Q: The target is a LacI family DNA-binding transcriptional regulator from Microbacterium, possibly one domain of it: MMEGTSHERATLADVALFAGVSRSTASRVLTGSPNVSATACDAVQKAVEALGYVPDIAARSLAMRRDPGRSKTP

The starting antibody Fv has a heavy chain (HC) and a light chain (LC), each numbered sequentially: VH: EVQLQQSGPELVKPGASVKVSCKASGYTSTRALMYWVKQNHGESLEWIAYIHPKYGVPFYNQKFQGKATVTLDKSSSTAFMHLNSLTSEDSAVYYCARKQSPYFFWGQGTLVTVSA VL: QAVVTQESALTTSPGETVTLTCRSSTGAVLEENSVNWVQEKPDHLFSGLIGVTNKRLPGVPARFSGSLTGDKAVLTITGAQTEDEAIYFCALNYNNHLVFGGGTKLTVL

Computed backbone of the complex, before any changes:
């Protein structure tokens, strides 16, 4: 789950712009595709960290953990 | 069109700090990056850093890590670059430049002179 | 890191077609390098000319065109004018790391 705030969260397009890669390259890095260069991977990871980007899959997983049937462990 | 207006020239002593401003006006997009660029005395251009105009997040050229700090005041659409511990090697013209594809808009430059 | 090389100086005459080149030490200049051409006139007056290899900025005369030819980026001025006398820089983009050429001083006699 993204923080329950406005629509100010970083998008895939923002990550791609900040990393200096195409949106498709950013997507391939984030999905773990082997068809990306090491420099693209590094740039995208740095952009993800700098912008606080949360991928759709991770956001969906976080939302499920916070809502029904959550498994809580410290 | 984007217009970039930079602060005026600075004459400072070694060891001092300087803060250069760059105000963006006109059509601006969140799909842009604001760069800072150094033009050494009559010579090469080097990028210093870029900052995301929406998130205010900077990224630095390793050569300028620790020397430059870039920030953004979103409410005034003004970017700032702070240069610390100035030496004569920091004397240069500094530009802000906004990469807003396919365009690259340049500020008018800010002359920084470090003199004993 | 890449070194970007340009002719140091070129001389042309009004009405002539002149070609400025921009080469990378790391290999061929590619579309992903999003080449930018910038004109510097006296007193450090910088003006963008071409972005994304071949996109003319608003207000830039049609005589300026950009392309990739062979392994290099090229700025072509078709029918040079006296006011085109300036220094021309290319910049190559490597994942937002900009690498500038040393600039070509164009003289129009």
């Amino acid at each position: 789950m993204m923080e329950g705030t406005s629509h100010e969260r970083a998008t895939l397009a923002d990550v791609a712009l900040f990393a200096g890669v195409s949106r498709s390259t950013a997507s391939r890095v984030l999905t773990g595709s082997p068809n990306v260069s090491a420099t693209a991977c590094d740039a995208v990871q740095k952009a993800v960290e700098a912008l606080g980007y949360v991928p759709d899959i991770a956001a969906r997983s976080l939302a499920m953990r916070r809502d029904p049937g959550r498994s809580k462990t410290p | 069109e984007v217009q970039l207006q930079q602060s005026g020239p600075e004459l400072v002593k070694p060891g001092a700090s300087v803060k250069v401003s760059c105000k963006a006006s006109g059509y601006t997009s969140t799909r842009a990056l604001m760069y800072w660029v150094k033009q050494n005395h009559g010579e090469s251009l080097e990028w210093i850093a870029y900052i995301h105009p929406k998130y205010g997040v900077p990224f630095y050229n390793q050569k300028f890590q620790g020397k430059a700090t870039v920030t953004l005041d979103k409410s005034s659409s003004t970017a700032f670059m702070h240069l610390n511990s100035l030496t004569s090697e920091d004397s240069a013209v500094y530009y802000c430049a906004r990469k807003q594809s396919p365009y690259f808009f340049w500020g008018q430059g800010t002359l920084v002179t470090v003199s004993a | 890191q890449a070194v970007v090389t340009q002719e140091s100086a070129l001389t042309t005459s009004p009405g002539e077609t002149v070609t400025l080149t921009c080469r990378s030490s790391t290999g061929a200049v590619l579309e992903e390098n999003s080449v930018n051409w910038v004109q510097e006139k006296p007193d450090h007056l910088f003006s963008g000319l071409i972005g994304v290899t071949n996109k003319r900025l608003p207000g830039v005369p049609a005589r300026f065109s950009g392309s990739l030819t062979g392994d290099k980026a090229v700025l072509t001025i078709t029918g040079a004018q006296t006011e085109d006398e300036a220094i021309y820089f290319c910049a190559l983009n490597y994942n937002n790391h900009l690498v500038f050429g040393g600039g070509t001083k164009l003289t129009v006699l």

Where do they meet?

A: Mainly along the target's helix bearing Asp14, Leu17 and Phe18, with Ala50, Leu51 and loop residues such as Glu8 and Gly20 around it. HC CDR2 makes most of the contacts, joined by HC CDR1 and LC CDR3. All structures and binding effects here come from computation, not measurement.

Q: Would you keep or drop LC p.Asn96Ser?

A: Drop it; predicted binding suffers badly. LC Asn96 hydrogen-bonds to the backbone of target Leu17 and Phe18 and rests against Gly20. Serine may be too short to bridge them, though it yields no reliable pose to inspect.

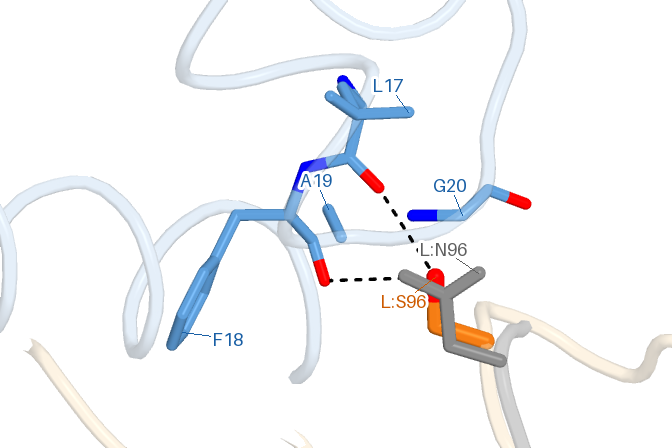
LC p.Asn96Ser by target Leu17 to Gly20, with the old side chain gray, the new one orange and target residues blue. In every panel, a dashed line is a polar contact in that particular model; the text goes by what most predictions agree on, which may be fewer bonds.

Q: Does HC p.Leu33Gly raise, lower or preserve binding?

A: It lowers predicted binding sharply. HC Leu33, in CDR1, lies against target Leu17, and the variant's placement is uncertain. Glycine removes a hydrophobic side chain and may also loosen the loop.

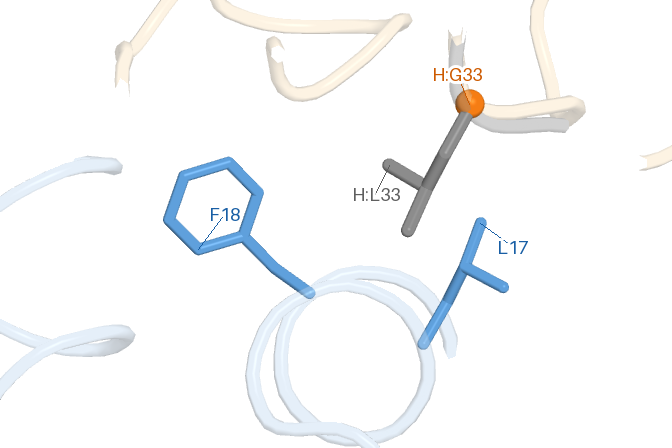
HC p.Leu33Gly, overlaid on the earlier design's pose, near target Leu17 and Phe18.

Q: HC p.Tyr50Ile: good idea or bad?

A: Bad idea; computed affinity plunges. HC Tyr50 both leans on target Phe18 and hydrogen-bonds to its backbone. Isoleucine has neither ring nor hydroxyl, which may be why no convincing complex emerges.

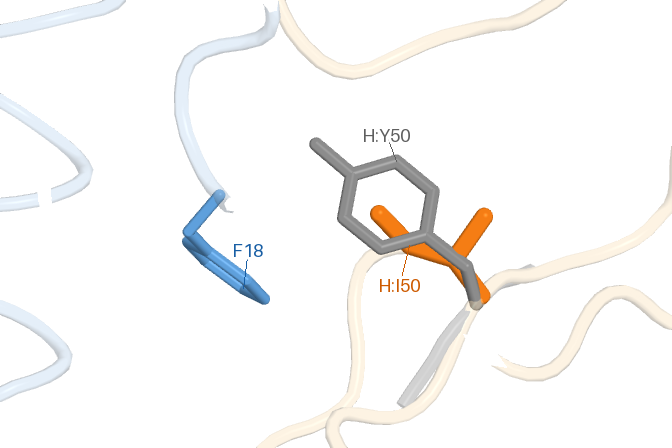
HC p.Tyr50Ile beside target Phe18.

Q: Keep or drop HC p.Val57Ile?

A: Drop it; modelled binding weakens. Both side chains touch target Phe18, Ala50 and Leu51, so the contacts don't explain the loss. Perhaps the extra carbon crowds this hydrophobic patch.

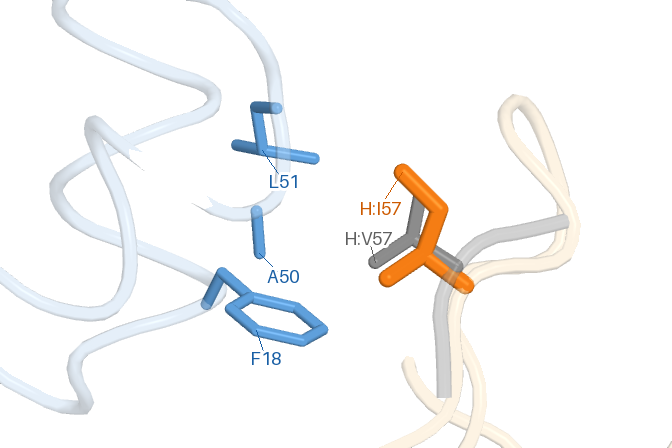
HC p.Val57Ile among target Phe18, Ala50 and Leu51.

Q: What do HC p.Phe59Ala and LC p.Asn95Arg do together?

A: They raise predicted binding, and this design becomes the template. HC Ala59 still touches target Phe18. LC Arg95 gives up asparagine's hydrogen bond to the target's Gly20 backbone, but reaches Val21 and Ala40 and hydrogen-bonds to Ser37 and Thr39. That reach could help, though this design can't separate the two replacements.

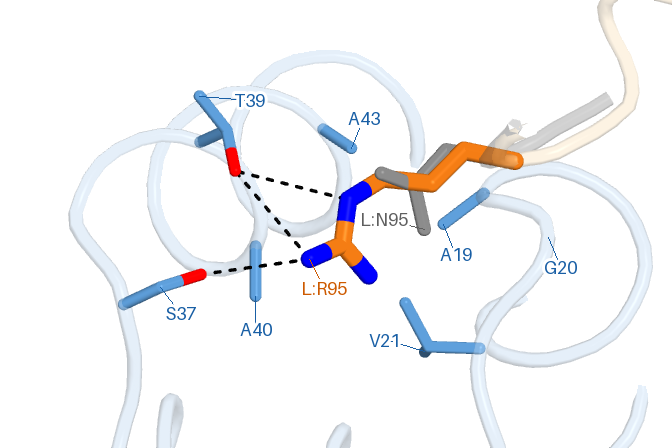
LC p.Asn95Arg with target Gly20, Val21, Ser37, Thr39 and Ala40.

Q: Is HC p.Lys54Arg with LC p.Asn96Asp a good idea?

A: No, expected affinity falls steeply. HC position 54 trades a salt bridge with target Glu8 for a hydrogen bond to the His7 backbone. LC Asp96 loses the bonds to target Leu17 and Phe18 and meets Ala19 instead, while HC Leu33 picks up Phe18. Aspartate's side chain cannot donate hydrogen bonds to backbone carbonyls, a plausible cause, but either replacement could be responsible.

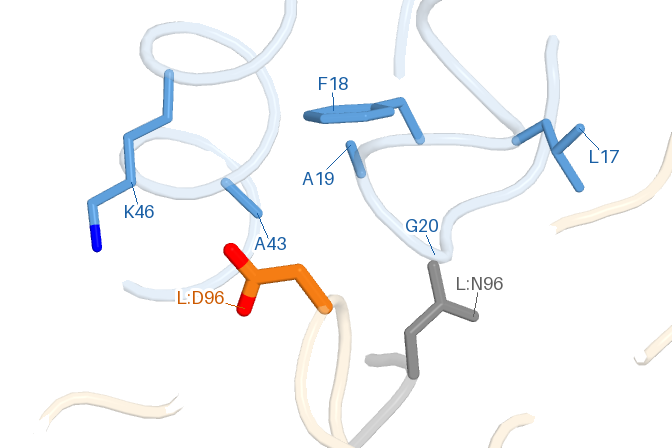
LC p.Asn96Asp near target Leu17, Phe18, Ala19 and Gly20.

Q: Would you keep HC p.Tyr55Phe?

A: Keep it; predicted binding improves, making this the template. Without the hydroxyl, the hydrogen bond to target Asp14 goes, but the ring retains Ala10, Asp14 and Leu51 and adds Glu8 and Arg9. HC Lys54 now forms a salt bridge with Asp14. A purely nonpolar side chain may sit better here, leaving the acid to other partners.

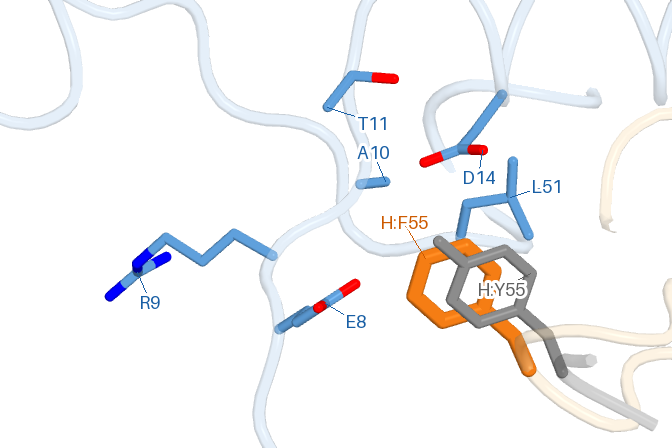
HC p.Tyr55Phe with target Glu8, Arg9, Ala10, Asp14 and Leu51.

Q: Which way do HC p.Tyr50Met and LC p.Asn96Tyr together move binding?

A: Down, by prediction. HC Met50 still touches target Phe18 but cannot make tyrosine's hydrogen bond. LC Tyr96 exchanges the bonds to target Leu17 and Phe18 for a main-chain bond with Ala19 and contact with Ala19, Ala43 and Lys46. LC Arg95 also reaches Ala43. The new packing apparently cannot repay the lost bonds, though each replacement's share is unknown.

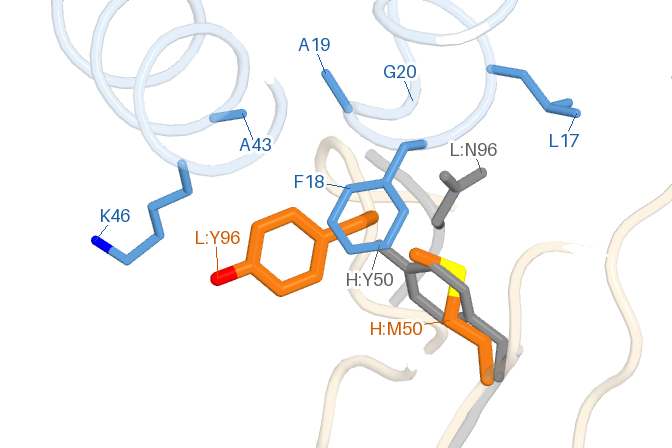
LC p.Asn96Tyr and HC p.Tyr50Met with target Leu17, Phe18, Ala19, Ala43 and Lys46.

Q: Good idea or bad: HC p.His52Tyr?

A: Good idea; computed affinity rises, and this is the new template. Tyrosine keeps histidine's contacts with target Leu17 and Phe18, and also touches and hydrogen-bonds to Asp14. It seems to suit a spot where hydrophobic surface borders an acid. HC Lys54 nestles against Asp14 too, while HC Leu33 loses Leu17, so that contact alone may not explain glycine's earlier cost.

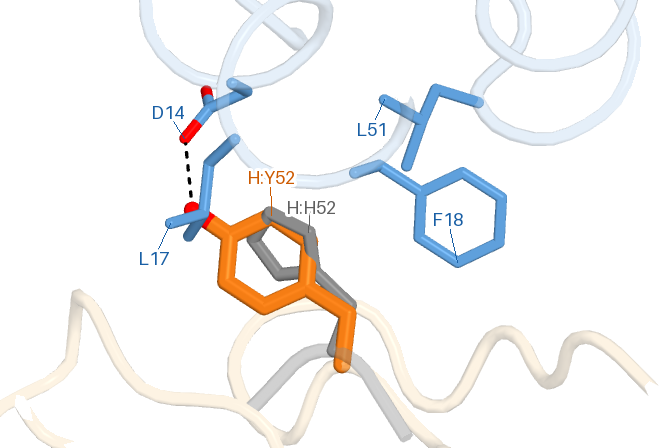
HC p.His52Tyr beside target Asp14, Leu17 and Phe18.

Q: Keep or drop HC p.Arg31Tyr?

A: Either way; predicted binding hardly shifts, so the template stands. In it, HC Arg31 of CDR1 has a salt bridge with target Asp14 and a hydrogen bond to the Ala13 backbone. Tyrosine loses both but still covers Ala13 and Leu17, and HC Leu33 regains Leu17. Packing may be enough here.

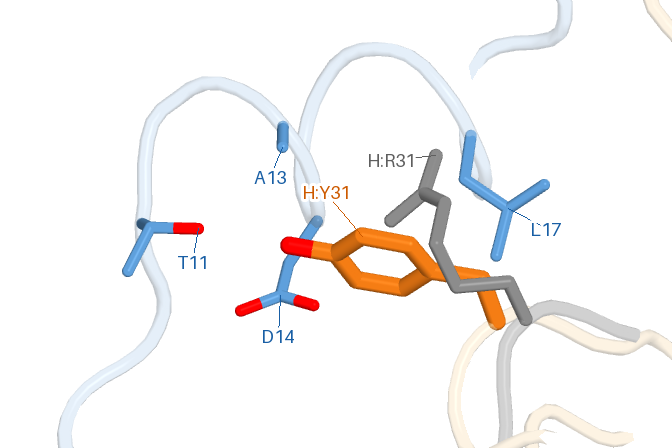
HC p.Arg31Tyr near target Ala13, Asp14 and Leu17.

Q: Does LC p.Arg95Tyr raise, lower or preserve binding?

A: It roughly preserves modelled binding, and arginine stays. Tyrosine holds on to target Val21 and Thr39, swaps Gly20 for Ala40 and Ala43, and hydrogen-bonds to Ser37 instead of Thr39. Reach and a polar tip seem to matter more than charge.

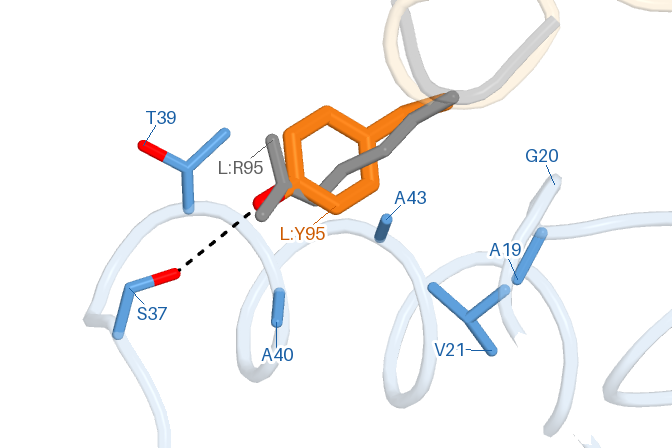
LC p.Arg95Tyr with target Val21, Ser37, Thr39, Ala40 and Ala43.

Q: Is HC p.Lys54His a good idea or a bad one?

A: Neither, really; expected binding holds steady, and lysine stays. Histidine abandons the salt bridge with target Asp14 to touch and hydrogen-bond to Glu8. Either acid appears to be an adequate partner.

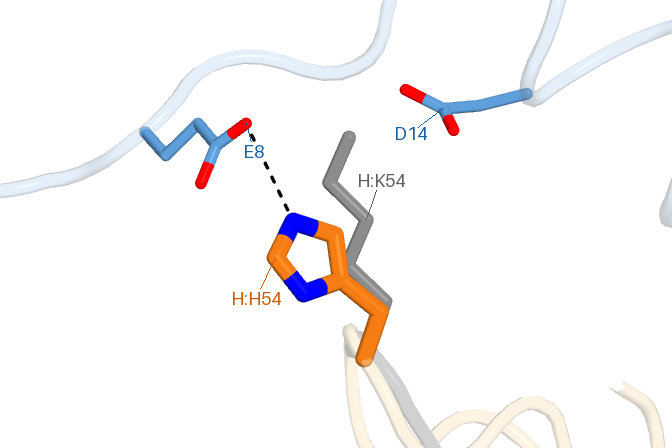
HC p.Lys54His with target Glu8 and Asp14.

Q: Would you keep HC p.Tyr52Arg?

A: Drop it; predicted binding suffers greatly. Arginine could in principle pair with target Asp14, but no dependable pose appears. Losing the ring against Leu17 and Phe18 is one likely cost.

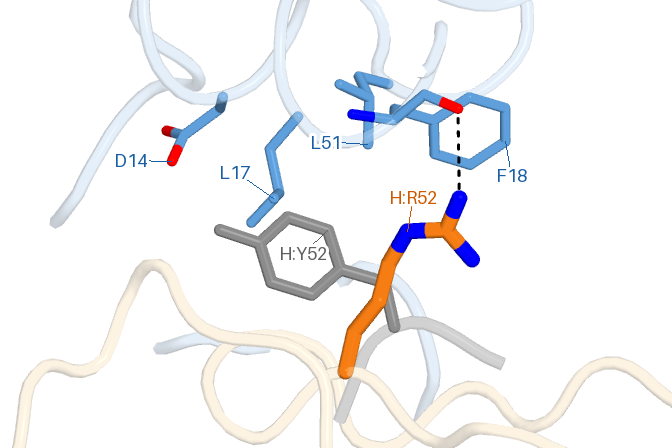
HC p.Tyr52Arg near target Asp14, Leu17 and Phe18.

Q: What is the effect of HC p.Ala59Phe with LC p.Arg95Tyr?

A: Computed binding is about the same, so the template is unchanged. HC Phe59 touches target Lys46 as well as Phe18, and LC Tyr95 repeats its earlier contacts. Since that tyrosine alone is also neutral, size at HC position 59 seems unimportant, hinting that the earlier paired gain comes from LC position 95.

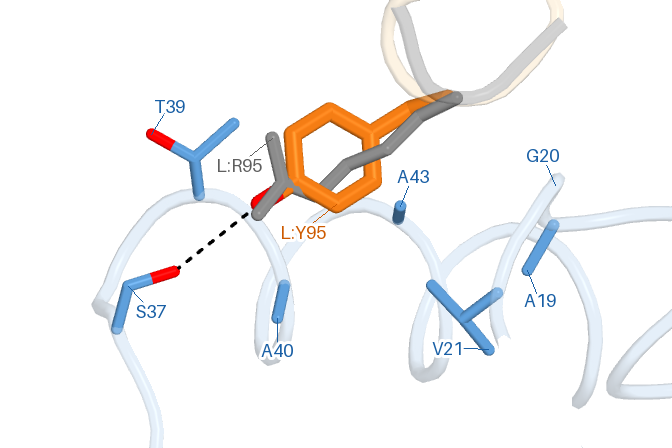
LC p.Arg95Tyr with target Val21, Ser37, Thr39, Ala40 and Ala43.

Q: HC p.Tyr52Lys: good idea or bad?

A: Bad idea; modelled affinity drops heavily. Lysine still touches target Asp14, Leu17 and Phe18, and even forms a salt bridge with Asp14. But HC Arg31 loses its own bridge and its Leu17 contact, and LC Asn96 leaves Gly20, although HC Leu33 regains Leu17. As with arginine, a flexible cation seems a poor substitute for the ring and may compete with neighboring positive charges.

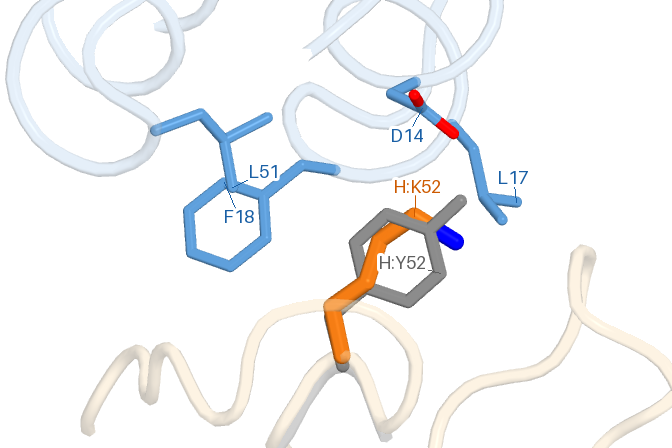
HC p.Tyr52Lys beside target Asp14, Leu17 and Phe18.

Q: Keep or drop HC p.Phe55Leu?

A: Either way; predicted binding barely moves, and phenylalanine stays. Leucine touches only target Ala10 and Asp14, giving up Glu8, Arg9 and Leu51, and HC Arg31 loses its salt bridge. Nonpolar character may count for more than the ring's wider coverage.

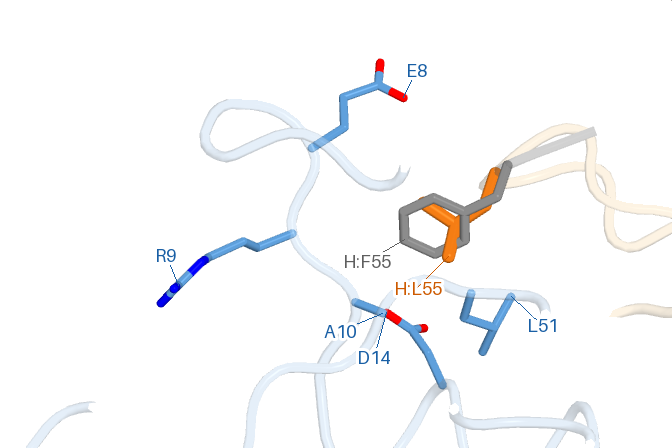
HC p.Phe55Leu with target Glu8, Arg9, Ala10, Asp14 and Leu51.

Q: Which design comes out best overall?

A: The one carrying HC p.His52Tyr, p.Tyr55Phe and p.Phe59Ala with LC p.Asn95Arg. It is predicted to bind far better than the start, with a confidently modelled interface: VH: EVQLQQSGPELVKPGASVKVSCKASGYTSTRALMYWVKQNHGESLEWIAYIYPKFGVPAYNQKFQGKATVTLDKSSSTAFMHLNSLTSEDSAVYYCARKQSPYFFWGQGTLVTVSA VL: QAVVTQESALTTSPGETVTLTCRSSTGAVLEENSVNWVQEKPDHLFSGLIGVTNKRLPGVPARFSGSLTGDKAVLTITGAQTEDEAIYFCALNYRNHLVFGGGTKLTVL

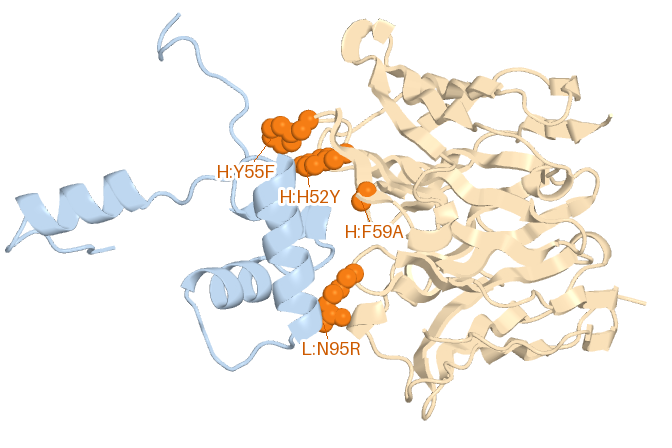
The whole final complex, with the target pale blue, the binder pale orange and side chains that differ from the start as orange spheres.

Q: What does this target want from a binder?

A: The predictions favor a close fit around target Asp14, Leu17 and Phe18. HC Tyr50 and LC Asn96 supply hydrogen bonds to the target's backbone, and HC Tyr52 pairs a ring with a hydroxyl for Asp14. Around them, the models prefer leucine at HC 33, compact valine at HC 57, nonpolar phenylalanine or leucine at HC 55, and probably a long, polar-tipped residue at LC 95. HC 31, 54 and 59 tolerate some variation.

They disfavor arginine or lysine at HC 52, glycine at HC 33, isoleucine at HC 57, and replacements that give up the backbone bonds of HC Tyr50 or LC Asn96.